The target is a ChaB family protein from Cyanobacteriota; the sequence shown may be one domain of it.

Target: MAPEQQQEQNLPQEAQQLPESAQKIFQAAMRSAQSDGLSQEGAMNVAWTTVKHDYIQGSDGKWQRKPEDEHRYKSTVVSGN

Starting nanobody, numbered sequentially along the chain: QVQLVESGGGSVQAGGSLRLSCAASGVSDSTLTLGWFRQAPGKQREFVAAISLSNGGPYYADSVKGRFTITRDNAKNTMYLQMDSLKPEDTAVYYCNAFVRLAELYFQTYWGQGTQVTVSS

Predicted starting complex, target first:
Amino acid sequence: MAPEQQQEQNLPQEAQQLPESAQKIFQAAMRSAQSDGLSQEGAMNVAWTTVKHDYIQGSDGKWQRKPEDEHRYKSTVVSGN
Amino acid sequence: QVQLVESGGGSVQAGGSLRLSCAASGVSDSTLTLGWFRQAPGKQREFVAAISLSNGGPYYADSVKGRFTITRDNAKNTMYLQMDSLKPEDTAVYYCNAFVRLAELYFQTYWGQGTQVTVSS
């Protein structure tokens, strides 16, 4: 069995426009969800949810990592006041 | 740290309804999805439904679309599976699960203990 048979299923065409670091997040989330038994549709939902937690798509269609305030856990929000 | 407790299982006649609950403690921004899987005797565990805790819509296996509805109560961190038009082939142990992001590229799935659903003809 060739070890690369999973790569194209783990990075669909829409995700290929993501920055390289976001593609890694997508693929890691896909692989983990599939190992837990989610269908390809369910795993893609998980992977997109994960990417959108960290990245936002701008009006030009390009994906950028969110500012620290938007993707940080809530414990770091008290810096102003 | 996510802990999952299922409830609401039981026995029902075909065509009947049941509602499962999954109380999820320890839910945080790291928790990406909550879902339901089931396992019938002698079969592999199969996906039933999932819901994203950020922006995703509900997801269903083809075998339950139109009959099952997954919902979430954000205030209680509780997920529900409304099961209508139940069939004998829906008989299984139903498991709640959580898919959690522990690090940039590292994910962990947590499972409940399961609740039995039995559908009689």
């Amino acid at each position: 069995m060739a070890p690369e048979q999973q790569q194209e299923q783990n990075l669909p065409q829409e995700a290929q426009q993501l920055p390289e670091s976001a593609q890694k997040i997508f693929q890691a989330a896909m692989r983990s969800a599939q190992s837990d038994g989610l269908s390809q549709e369910g795993a893609m939902n998980v992977a997109w949810t994960t990417v959108k937690h960290d990245y936002i798509q701008g009006s030009d269609g390009k994906w950028q990592r969110k500012p620290e305030d938007e993707h940080r856990y809530k414990s770091t929000v008290v810096s102003g006041n | 740290q996510v802990q999952l407790v299922e409830s609401g299982g039981g026995s029902v006649q075909a065509g009947g309804s049941l509602r499962l609950s999954c109380a999820a403690s320890g839910v945080s921004d790291s928790t990406l999805t909550l879902g339901w899987f089931r396992q019938a005797p002698g079969k592999q565990r199969e996906f039933v439904a999932a819901i994203s805790l950020s922006n995703g819509g509900p997801y269903y296996a083809d075998s339950v679309k139109g009959r099952f509805t997954i919902t979430r109560d954000n205030a209680k961190n509780t997920m529900y599976l409304q099961m209508d038009s139940l069939k004998p082939e829906d008989t299984a142990v139903y498991y709640c699960n959580a898919f959690v992001r522990l690090a940039e590229l590292y994910f962990q799935t947590y499972w409940g203990q399961g609740t039995q659903v039995t559908v009689s003809s």

Structures and effects alike are computed, not measured: each effect reported here rests on how a structure prediction model scores the interface.

The first round makes two changes in CDR3 of the binder, Ala103 to Gly and Glu104 to Leu. Ala103 has no steady contact with the target. Glu104 forms a salt bridge with target Arg65 but also sits close to target Asp54, which carries the same negative charge. The pair comes out ahead in the prediction, and both changes are carried forward. Leu104 now packs against target Ile25, while Gly103 only grazes Tyr73. A likely reason is that an apolar side chain suits Ile25 and removes the repulsion from Asp54, which would outweigh the lost salt bridge.

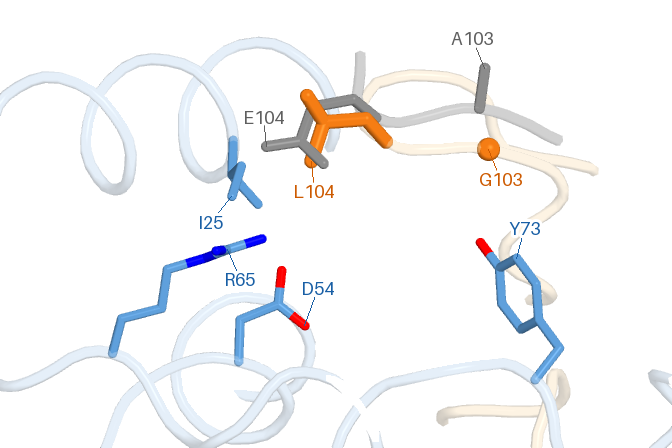
Close-up of Glu104 to Leu and Ala103 to Gly, with the old side chains in gray, the new ones in orange and target residues Ile25, Asp54, Arg65 and Tyr73 in blue. Dashes in these pictures mark polar contacts in a single prediction; the discussion ignores those that don't recur across predictions.

The next round changes Ser54 to Arg and Tyr59 to Gly in CDR2, and Arg101 to His in CDR3. In the best design so far, Ser54 touches target Thr49 only lightly. Tyr59 packs on Glu41 and Asn45 and hydrogen-bonds to Glu41, and Arg101 packs on Thr50 and Tyr73 while forming a salt bridge with Asp54. The variant comes out far behind in the prediction and is dropped. The model no longer places the binder with confidence, so there are no new contacts to interpret. Gly59 has no side chain to replace what Tyr59 offers, which probably contributes, but the three changes cannot be separated.

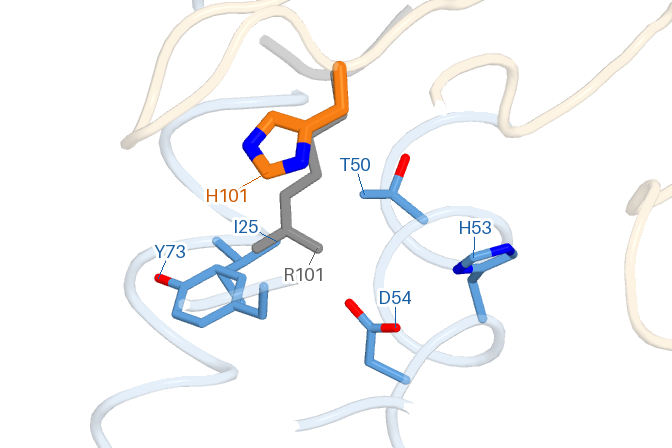
Close-up of Arg101 to His, with target residues Ile25, Thr50, His53, Asp54 and Tyr73.

Two CDR3 changes follow: Gly103 to Tyr and Phe107 to Val. Gly103 makes only slight contact with target Tyr73, whereas Phe107 packs on Ala28, Ala29, Ser32 and Thr50. This variant too falls far behind in the prediction, and the best design so far stands. Its placement on the target is uncertain, so new contacts cannot be read. Val is smaller than Phe and lacks its ring, so it probably fills the space against the two alanines less well; the share owed to Tyr103 is unknown.

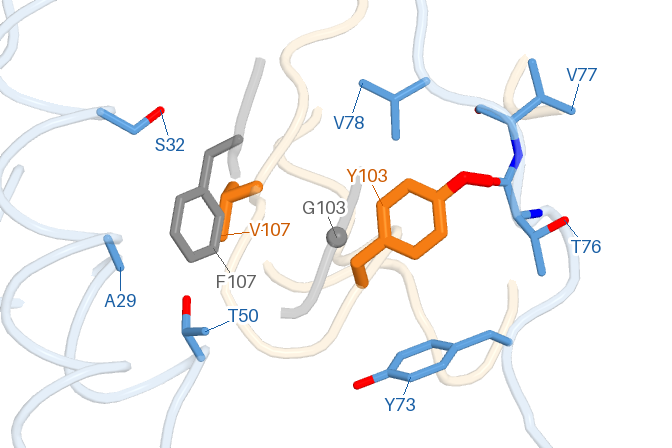
Close-up of Phe107 to Val and Gly103 to Tyr, with target residues Ala29, Ser32, Thr50, Tyr73, Thr76, Val77 and Val78.

Another round pairs Asp29 to Gln in CDR1 with Tyr59 to Trp in CDR2. Asp29 lightly touches target His53; Tyr59 has its packing on Glu41 and Asn45 and its hydrogen bond to Glu41. The result comes out behind in the prediction, though not drastically, and is not kept. Gln29 still brushes His53 and also reaches Arg72. Trp59 packs on Gly42 and Asn45 but loses Glu41, and elsewhere binder Phe47 leaves Gly42 and Trp111 leaves Leu38. The larger ring keeps aromatic packing but not the hydrogen bond to Glu41, a plausible part of the cost.

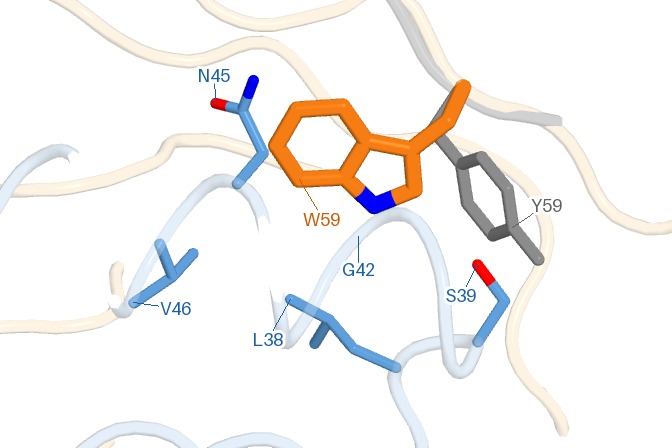
Close-up of Tyr59 to Trp, with the old binder laid onto the new pose and target residues Leu38, Ser39, Gly42, Asn45 and Val46.

Three loops change at once in the next variant: Thr33 to Pro in CDR1, Ser52 to Gly in CDR2 and Thr109 to Val in CDR3. Thr33 packs on target Val46, Ser52 lightly touches Thr49, and Thr109 both packs on and hydrogen-bonds to Asp36. The combination lands far behind in the prediction, leaving the best design so far unchanged. Pro33 moves its packing to Thr49, Gly52 has no steady contact, and Val109 packs on Asp36 and Leu38. Binder Leu53 gains Thr49, but Leu32 loses Thr50 and His53. Val cannot hydrogen-bond through its side chain, so the lost bond to Asp36 is a likely contributor.

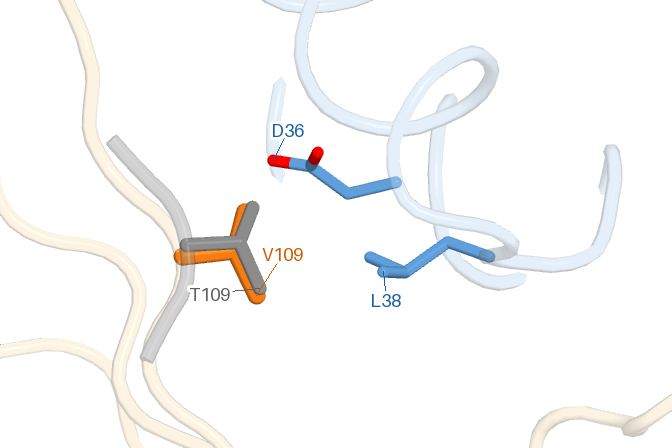
Close-up of Thr109 to Val, with target residues Asp36 and Leu38.

Ser52 to Thr in CDR2 and Phe107 to Tyr in CDR3 are tried together. Ser52 has its light contact with target Thr49, and Phe107 its packing on Ala28, Ala29, Ser32 and Thr50. Again the variant is far behind in the prediction and is set aside. Tyr107 packs on the same four residues as Phe107, and Thr52 lightly meets Asn45 and Val46, yet the whole pose shifts. Binder Leu32 exchanges Thr50 and His53 for Val46, and Phe37 exchanges Leu38 for Asp36 and Gly37. The hydroxyl that Tyr adds may fit poorly among the alanines, but the contacts at position 107 alone do not explain so large a drop.

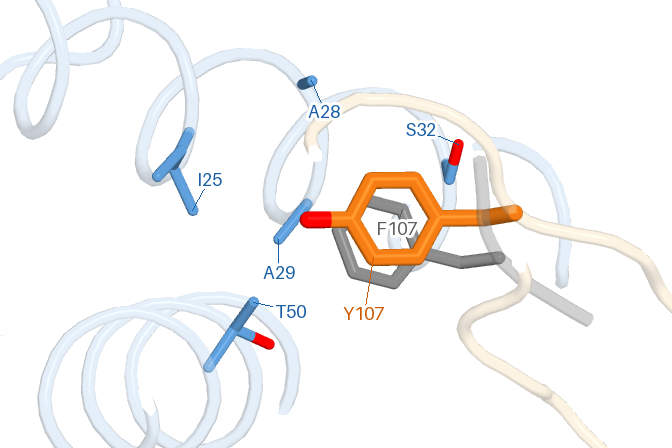
Close-up of Phe107 to Tyr, with target residues Ile25, Ala28, Ala29, Ser32 and Thr50.

The following round changes Ser30 to Val in CDR1, and Arg101 to Ser and Leu104 to Ile in CDR3. Ser30 grazes target Tyr73, Arg101 holds its salt bridge with Asp54 as well as packing on Thr50 and Tyr73, and Leu104 packs on Ile25. The prediction puts this variant far behind, and it goes no further. None of the three new residues keeps a steady contact, although the backbone of binder Phe107 gains a hydrogen bond to Ser32. Ser101 is short and uncharged and cannot form the salt bridge with Asp54, a probable cause alongside the lost packing at 104.

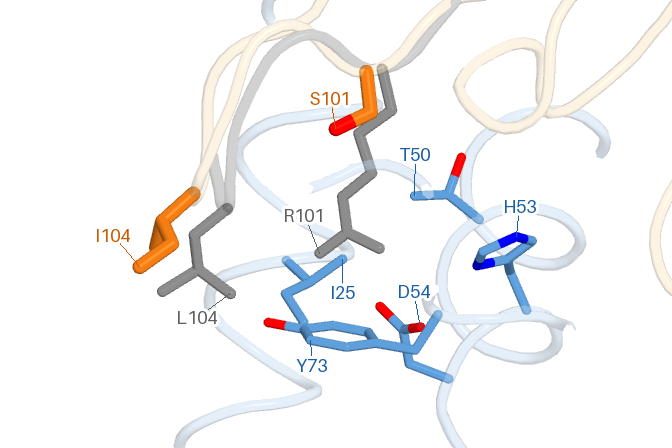
Close-up of Arg101 to Ser and Leu104 to Ile, with target residues Ile25, Thr50, His53, Asp54 and Tyr73.

Next come Asp29 to Glu in CDR1 and Leu102 to Phe in CDR3. Asp29 touches target His53 lightly, and Leu102 makes no steady contact. The pair comes out behind in the prediction, by a moderate margin, and the best design so far remains in place. Glu29 now grazes Lys74, Ser75 and Thr76, while Phe102 brushes Ser79. Binder Phe47 gains packing on Asn45, but Thr33 loses Val46. The new contacts are slight, and the loss at Thr33 may matter more; nothing here shows which change causes it.

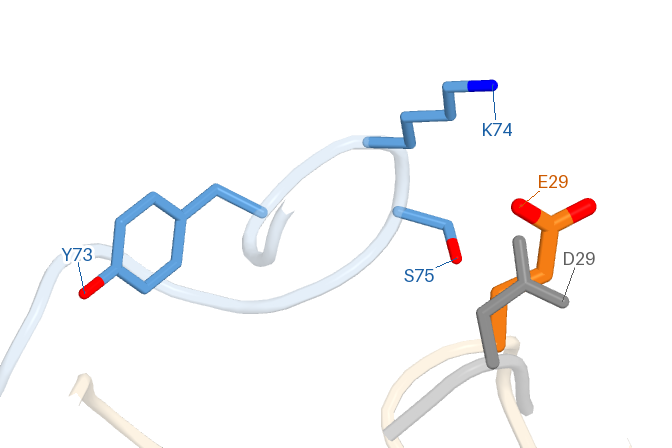
Close-up of Asp29 to Glu, with target residues Tyr73, Lys74 and Ser75.

Two CDR3 positions change in another round, Phe99 to Trp and Thr109 to His. Phe99 packs on target Ala29, Ala33 and Val46, and Thr109 packs on and hydrogen-bonds to Asp36. The variant is far behind in the prediction and is discarded. The model gives no dependable placement, so the new side chains' contacts are unknown. Trp is larger than Phe and may be too big for a site lined by two alanines, though the change at 109 could be equally to blame.

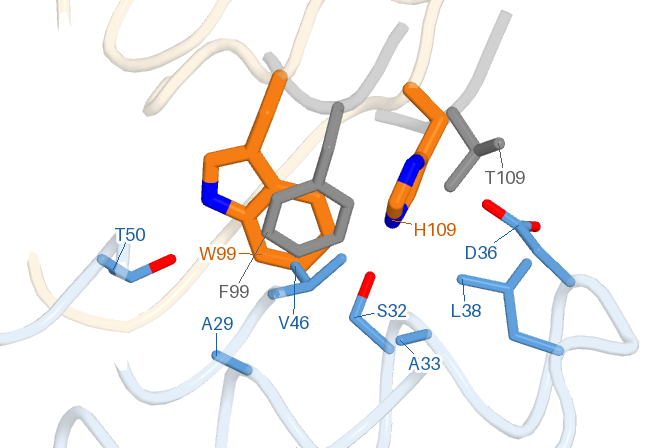
Close-up of Phe99 to Trp and Thr109 to His, with target residues Ala29, Ser32, Ala33, Asp36, Leu38, Val46 and Thr50.

Arg101 to Leu and Phe107 to Ile, both in CDR3, make up the next variant. Arg101 provides the salt bridge with target Asp54 and packing on Thr50 and Tyr73; Phe107 packs on Ala28, Ala29, Ser32 and Thr50. Far behind in the prediction, the pair is rejected. The predicted placement is again unreliable. Leu101 has no charge to offer Asp54, and Ile107 has no aromatic ring, so either change could weaken the interface.

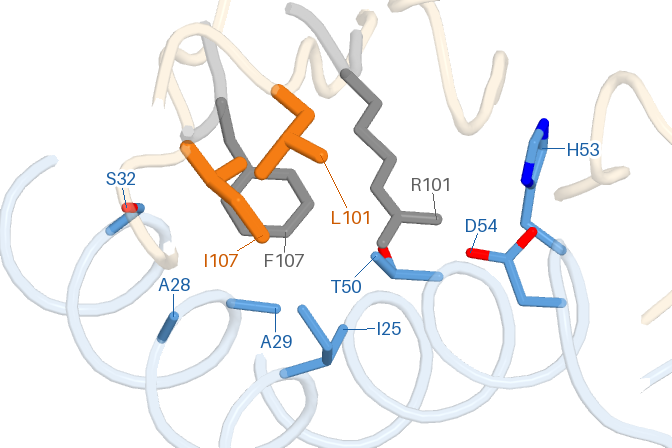
Close-up of Phe107 to Ile and Arg101 to Leu, with target residues Ile25, Ala28, Ala29, Ser32, Thr50, His53 and Asp54.

Arg101 to Leu returns in different company, with Ser54 to Met in CDR2 and Leu104 to Arg in CDR3. Ser54 has only a light touch on target Thr49, Arg101 has its salt bridge with Asp54, and Leu104 packs on Ile25. The outcome is far behind in the prediction, and the best design so far is retained. No trustworthy arrangement emerges. The positive charge is gone from 101, and a charged Arg104 is a poor match for apolar Ile25; both probably hurt, in unknown proportion.

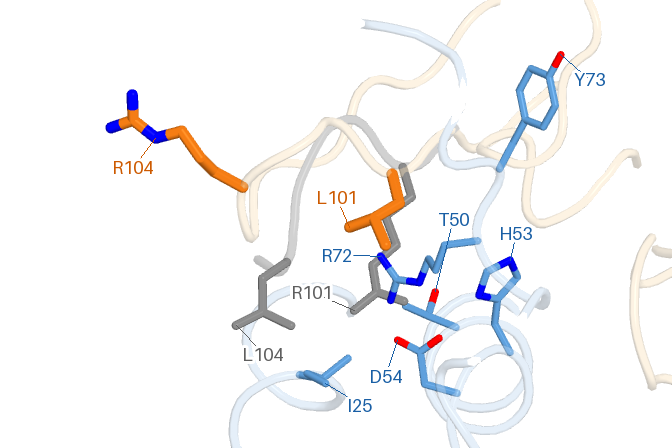
Close-up of Arg101 to Leu and Leu104 to Arg, with target residues Ile25, Thr50, His53, Asp54, Arg72 and Tyr73.

Ser30 to Tyr in CDR1 is then combined with Phe107 to Leu in CDR3. Ser30 barely reaches target Tyr73, while Phe107 has its packing on Ala28, Ala29, Ser32 and Thr50. This variant comes out far behind in the prediction and is not adopted. The model cannot settle the complex. Leu107 is apolar but not aromatic, which suggests that greasiness alone does not replace Phe here, with the caveat that Tyr30 changes too.

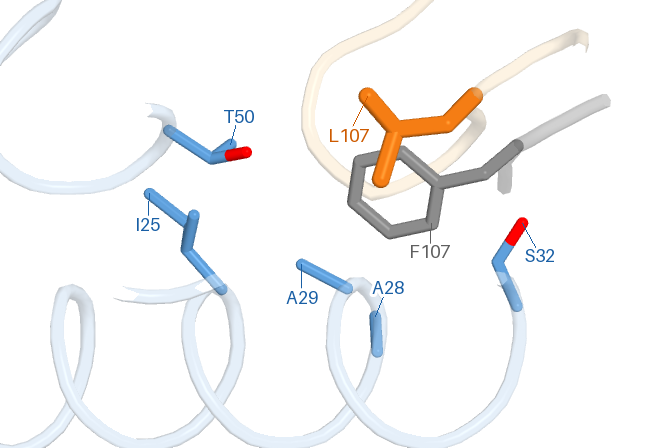
Close-up of Phe107 to Leu, with target residues Ile25, Ala28, Ala29, Ser32 and Thr50.

Gly103 to Phe and Thr109 to Lys are the next CDR3 changes. Gly103 lightly touches target Tyr73, and Thr109 packs on and hydrogen-bonds to Asp36. Despite the opposite charges of Lys and Asp, the pair is far behind in the prediction and is left out. The binder's placement is not confident, so no salt bridge to Asp36 can be claimed. The contacts do not explain the result; bulk at 103 and the loss of Thr109 are both candidates.

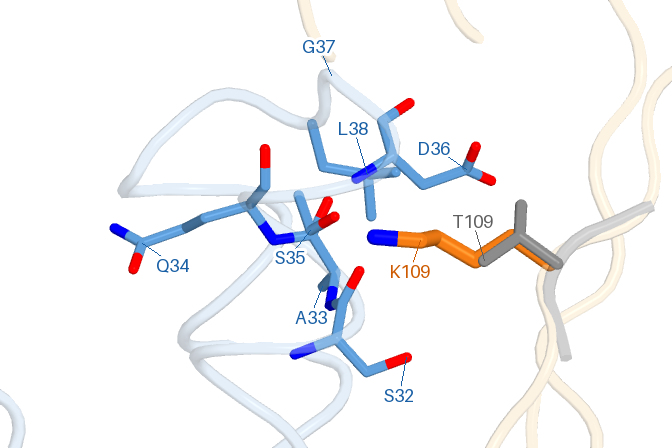
Close-up of Thr109 to Lys, with the variant laid onto the earlier design's pose and target residues Ser32, Ala33, Gln34, Ser35, Asp36, Gly37 and Leu38.

A further round joins Ser52 to Ala in CDR2 with Tyr106 to Arg and Gln108 to Lys in CDR3. Ser52 touches target Thr49 lightly; Tyr106 and Gln108 have no steady contact. The trio comes out ahead in the prediction, and all three changes are carried forward. Ala52 keeps the light touch on Thr49, Arg106 still meets nothing steadily, and Lys108 lightly meets Ser32 and Asp36. The backbone of binder Phe107 also gains a hydrogen bond to Ser32. Lys108 brings positive charge near negative Asp36, a plausible benefit, but the gain belongs to the set.

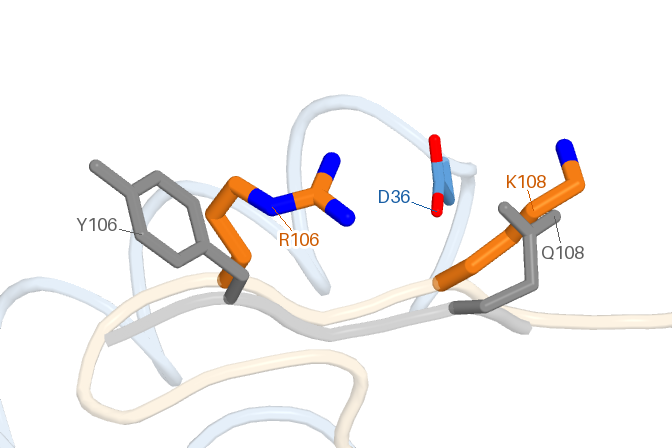
Close-up of Gln108 to Lys and Tyr106 to Arg, with target residue Asp36.

From this new best design, Leu32 to Thr in CDR1 and Leu105 to Asp in CDR3 are tested. Leu32 packs on target Thr50 and His53, and Leu105 on Lys24, Ile25 and Ala28. The variant comes out behind in the prediction, clearly but not severely, and is not kept. Thr32 has no steady contact, Asp105 only grazes Ala28, and the backbone of binder Phe47 loses its hydrogen bond to Ser39. A charged Asp is poorly suited to the apolar surface of Ile25 and Ala28, a likely part of the loss.

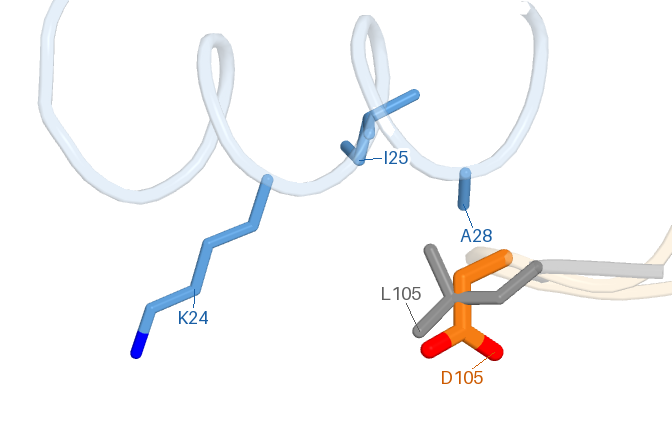
Close-up of Leu105 to Asp, with target residues Lys24, Ile25 and Ala28.

Arg101 to Asn and Phe107 to Val change CDR3 once more. Arg101 packs on target Thr50 and forms the salt bridge with Asp54. Phe107 packs on Ala28, Ala29, Ser32 and Thr50, with its backbone hydrogen-bonded to Ser32. The pair comes out far behind in the prediction, and the best design so far is unchanged. No firm placement is predicted. Asn is polar but uncharged, so it cannot restore the salt bridge, and Val again lacks the ring of Phe.

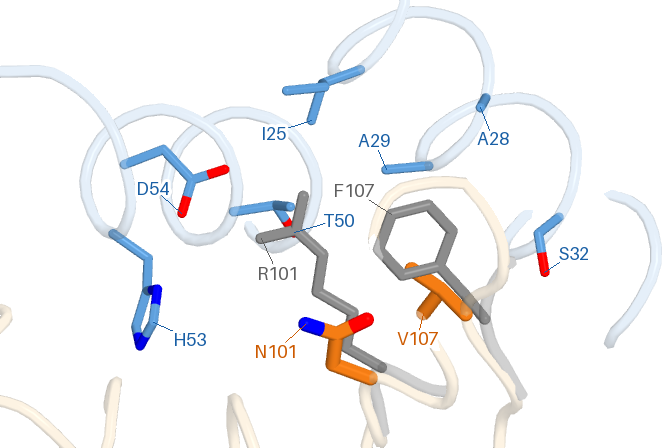
Close-up of Phe107 to Val and Arg101 to Asn, with the variant laid onto the earlier design's pose and target residues Ile25, Ala28, Ala29, Ser32, Thr50, His53 and Asp54.

The next variant combines Thr33 to Ser in CDR1, Tyr59 to Lys in CDR2 and Phe99 to Leu in CDR3. Thr33 packs on target Val46, Tyr59 on Asn45, and Phe99 on Ala29, Ala33 and Val46. It finishes far behind in the prediction and is dropped. Ser33 only grazes Thr49, Lys59 sits near target Lys52, and Leu99 packs on Val46 and Thr49 but leaves both alanines. The pose shifts, and Arg101 loses its packing on Thr50 and Phe107 its packing on Ser32. Like charges at Lys59 and Lys52 probably contribute, together with the lost aromatic packing at 99.

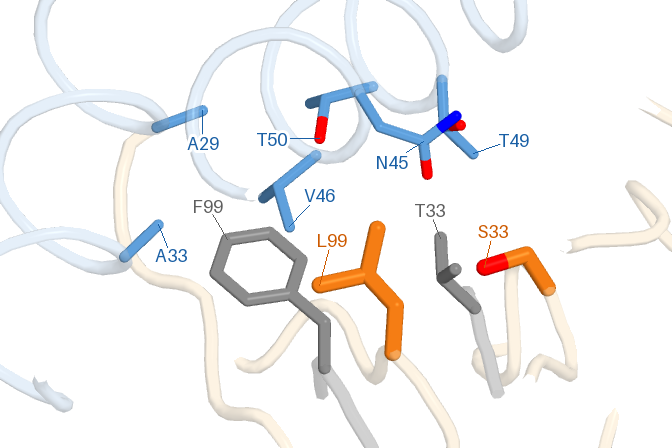
Close-up of Phe99 to Leu and Thr33 to Ser, with target residues Ala29, Ala33, Asn45, Val46, Thr49 and Thr50.

Finally, CDR1 takes Leu32 to Gly and Thr33 to Lys. Leu32 packs on target Thr50 and His53, and Thr33 on Val46. The variant comes out far behind in the prediction and is not carried forward. Lys33 actually gains hydrogen bonds to Asn45 and Thr49 and packs on Val46 and Thr49, but Gly32 has no steady contact. Binder Phe37 also loses Gly42, and the Phe47 backbone loses its hydrogen bond to Ser39. Without a side chain at 32, the packing there is gone, which may outweigh the new bonds at 33.

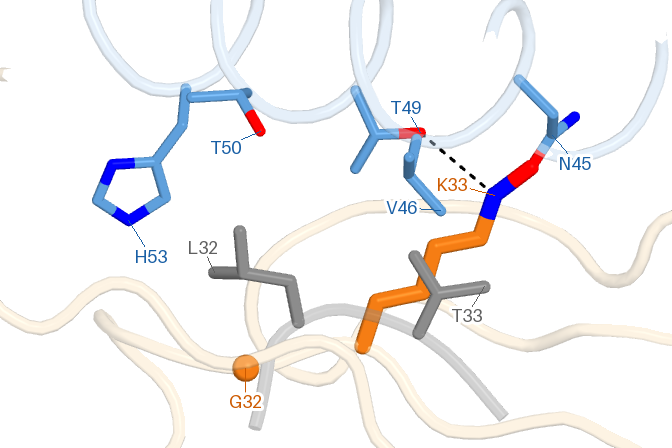
Close-up of Thr33 to Lys and Leu32 to Gly, with target residues Asn45, Val46, Thr49, Thr50 and His53.

The best design overall is therefore the one carrying Ala52, Gly103, Leu104, Arg106 and Lys108, which comes out far ahead of the starting nanobody in the prediction.

Final nanobody: QVQLVESGGGSVQAGGSLRLSCAASGVSDSTLTLGWFRQAPGKQREFVAAIALSNGGPYYADSVKGRFTITRDNAKNTMYLQMDSLKPEDTAVYYCNAFVRLGLLRFKTYWGQGTQVTVSS

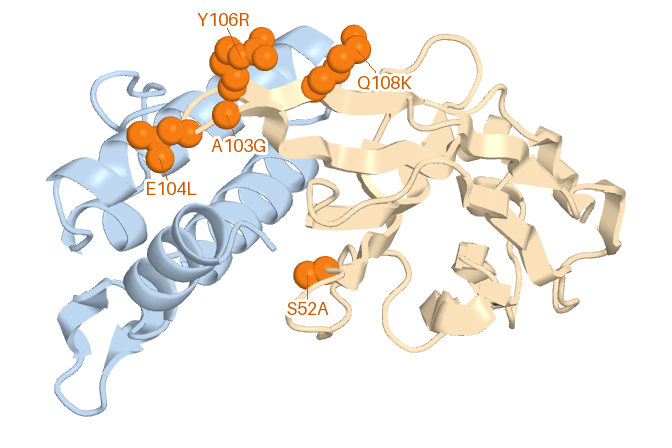
The whole final complex, with the target in pale blue, the binder in pale orange and the side chains that differ from the start as orange spheres.

For this target, the predictions favor a binder whose CDR3 lays apolar side chains along the helix from Lys24 to Ala33. Phe107 and Phe99 are central: every replacement tried at either position accompanies a large predicted loss, though always alongside another change. Leu105 covers Lys24, Ile25 and Ala28, where Asp is a poor substitute, and Leu104 is favored over the original Glu.

Around that apolar core, the predictions favor polar groups matched to the target's acids. Arg101 pairs with Asp54, and no variant without it holds up. Thr109 hydrogen-bonds to Asp36; Val, His and Lys there all accompany large losses. Lys108 adds positive charge near Asp36 as part of a favorable set. On the other side, Leu32 packs on Thr50 and His53, Thr33 on Val46, and Tyr59 on Asn45, and changes to them never come out ahead.

What to avoid is a negative charge near Asp54, a positive one near Lys52, charge against Ile25 and Ala28, and probably bulky aromatics at 103. Since every round combines changes, these remain predicted preferences, not isolated effects of single residues.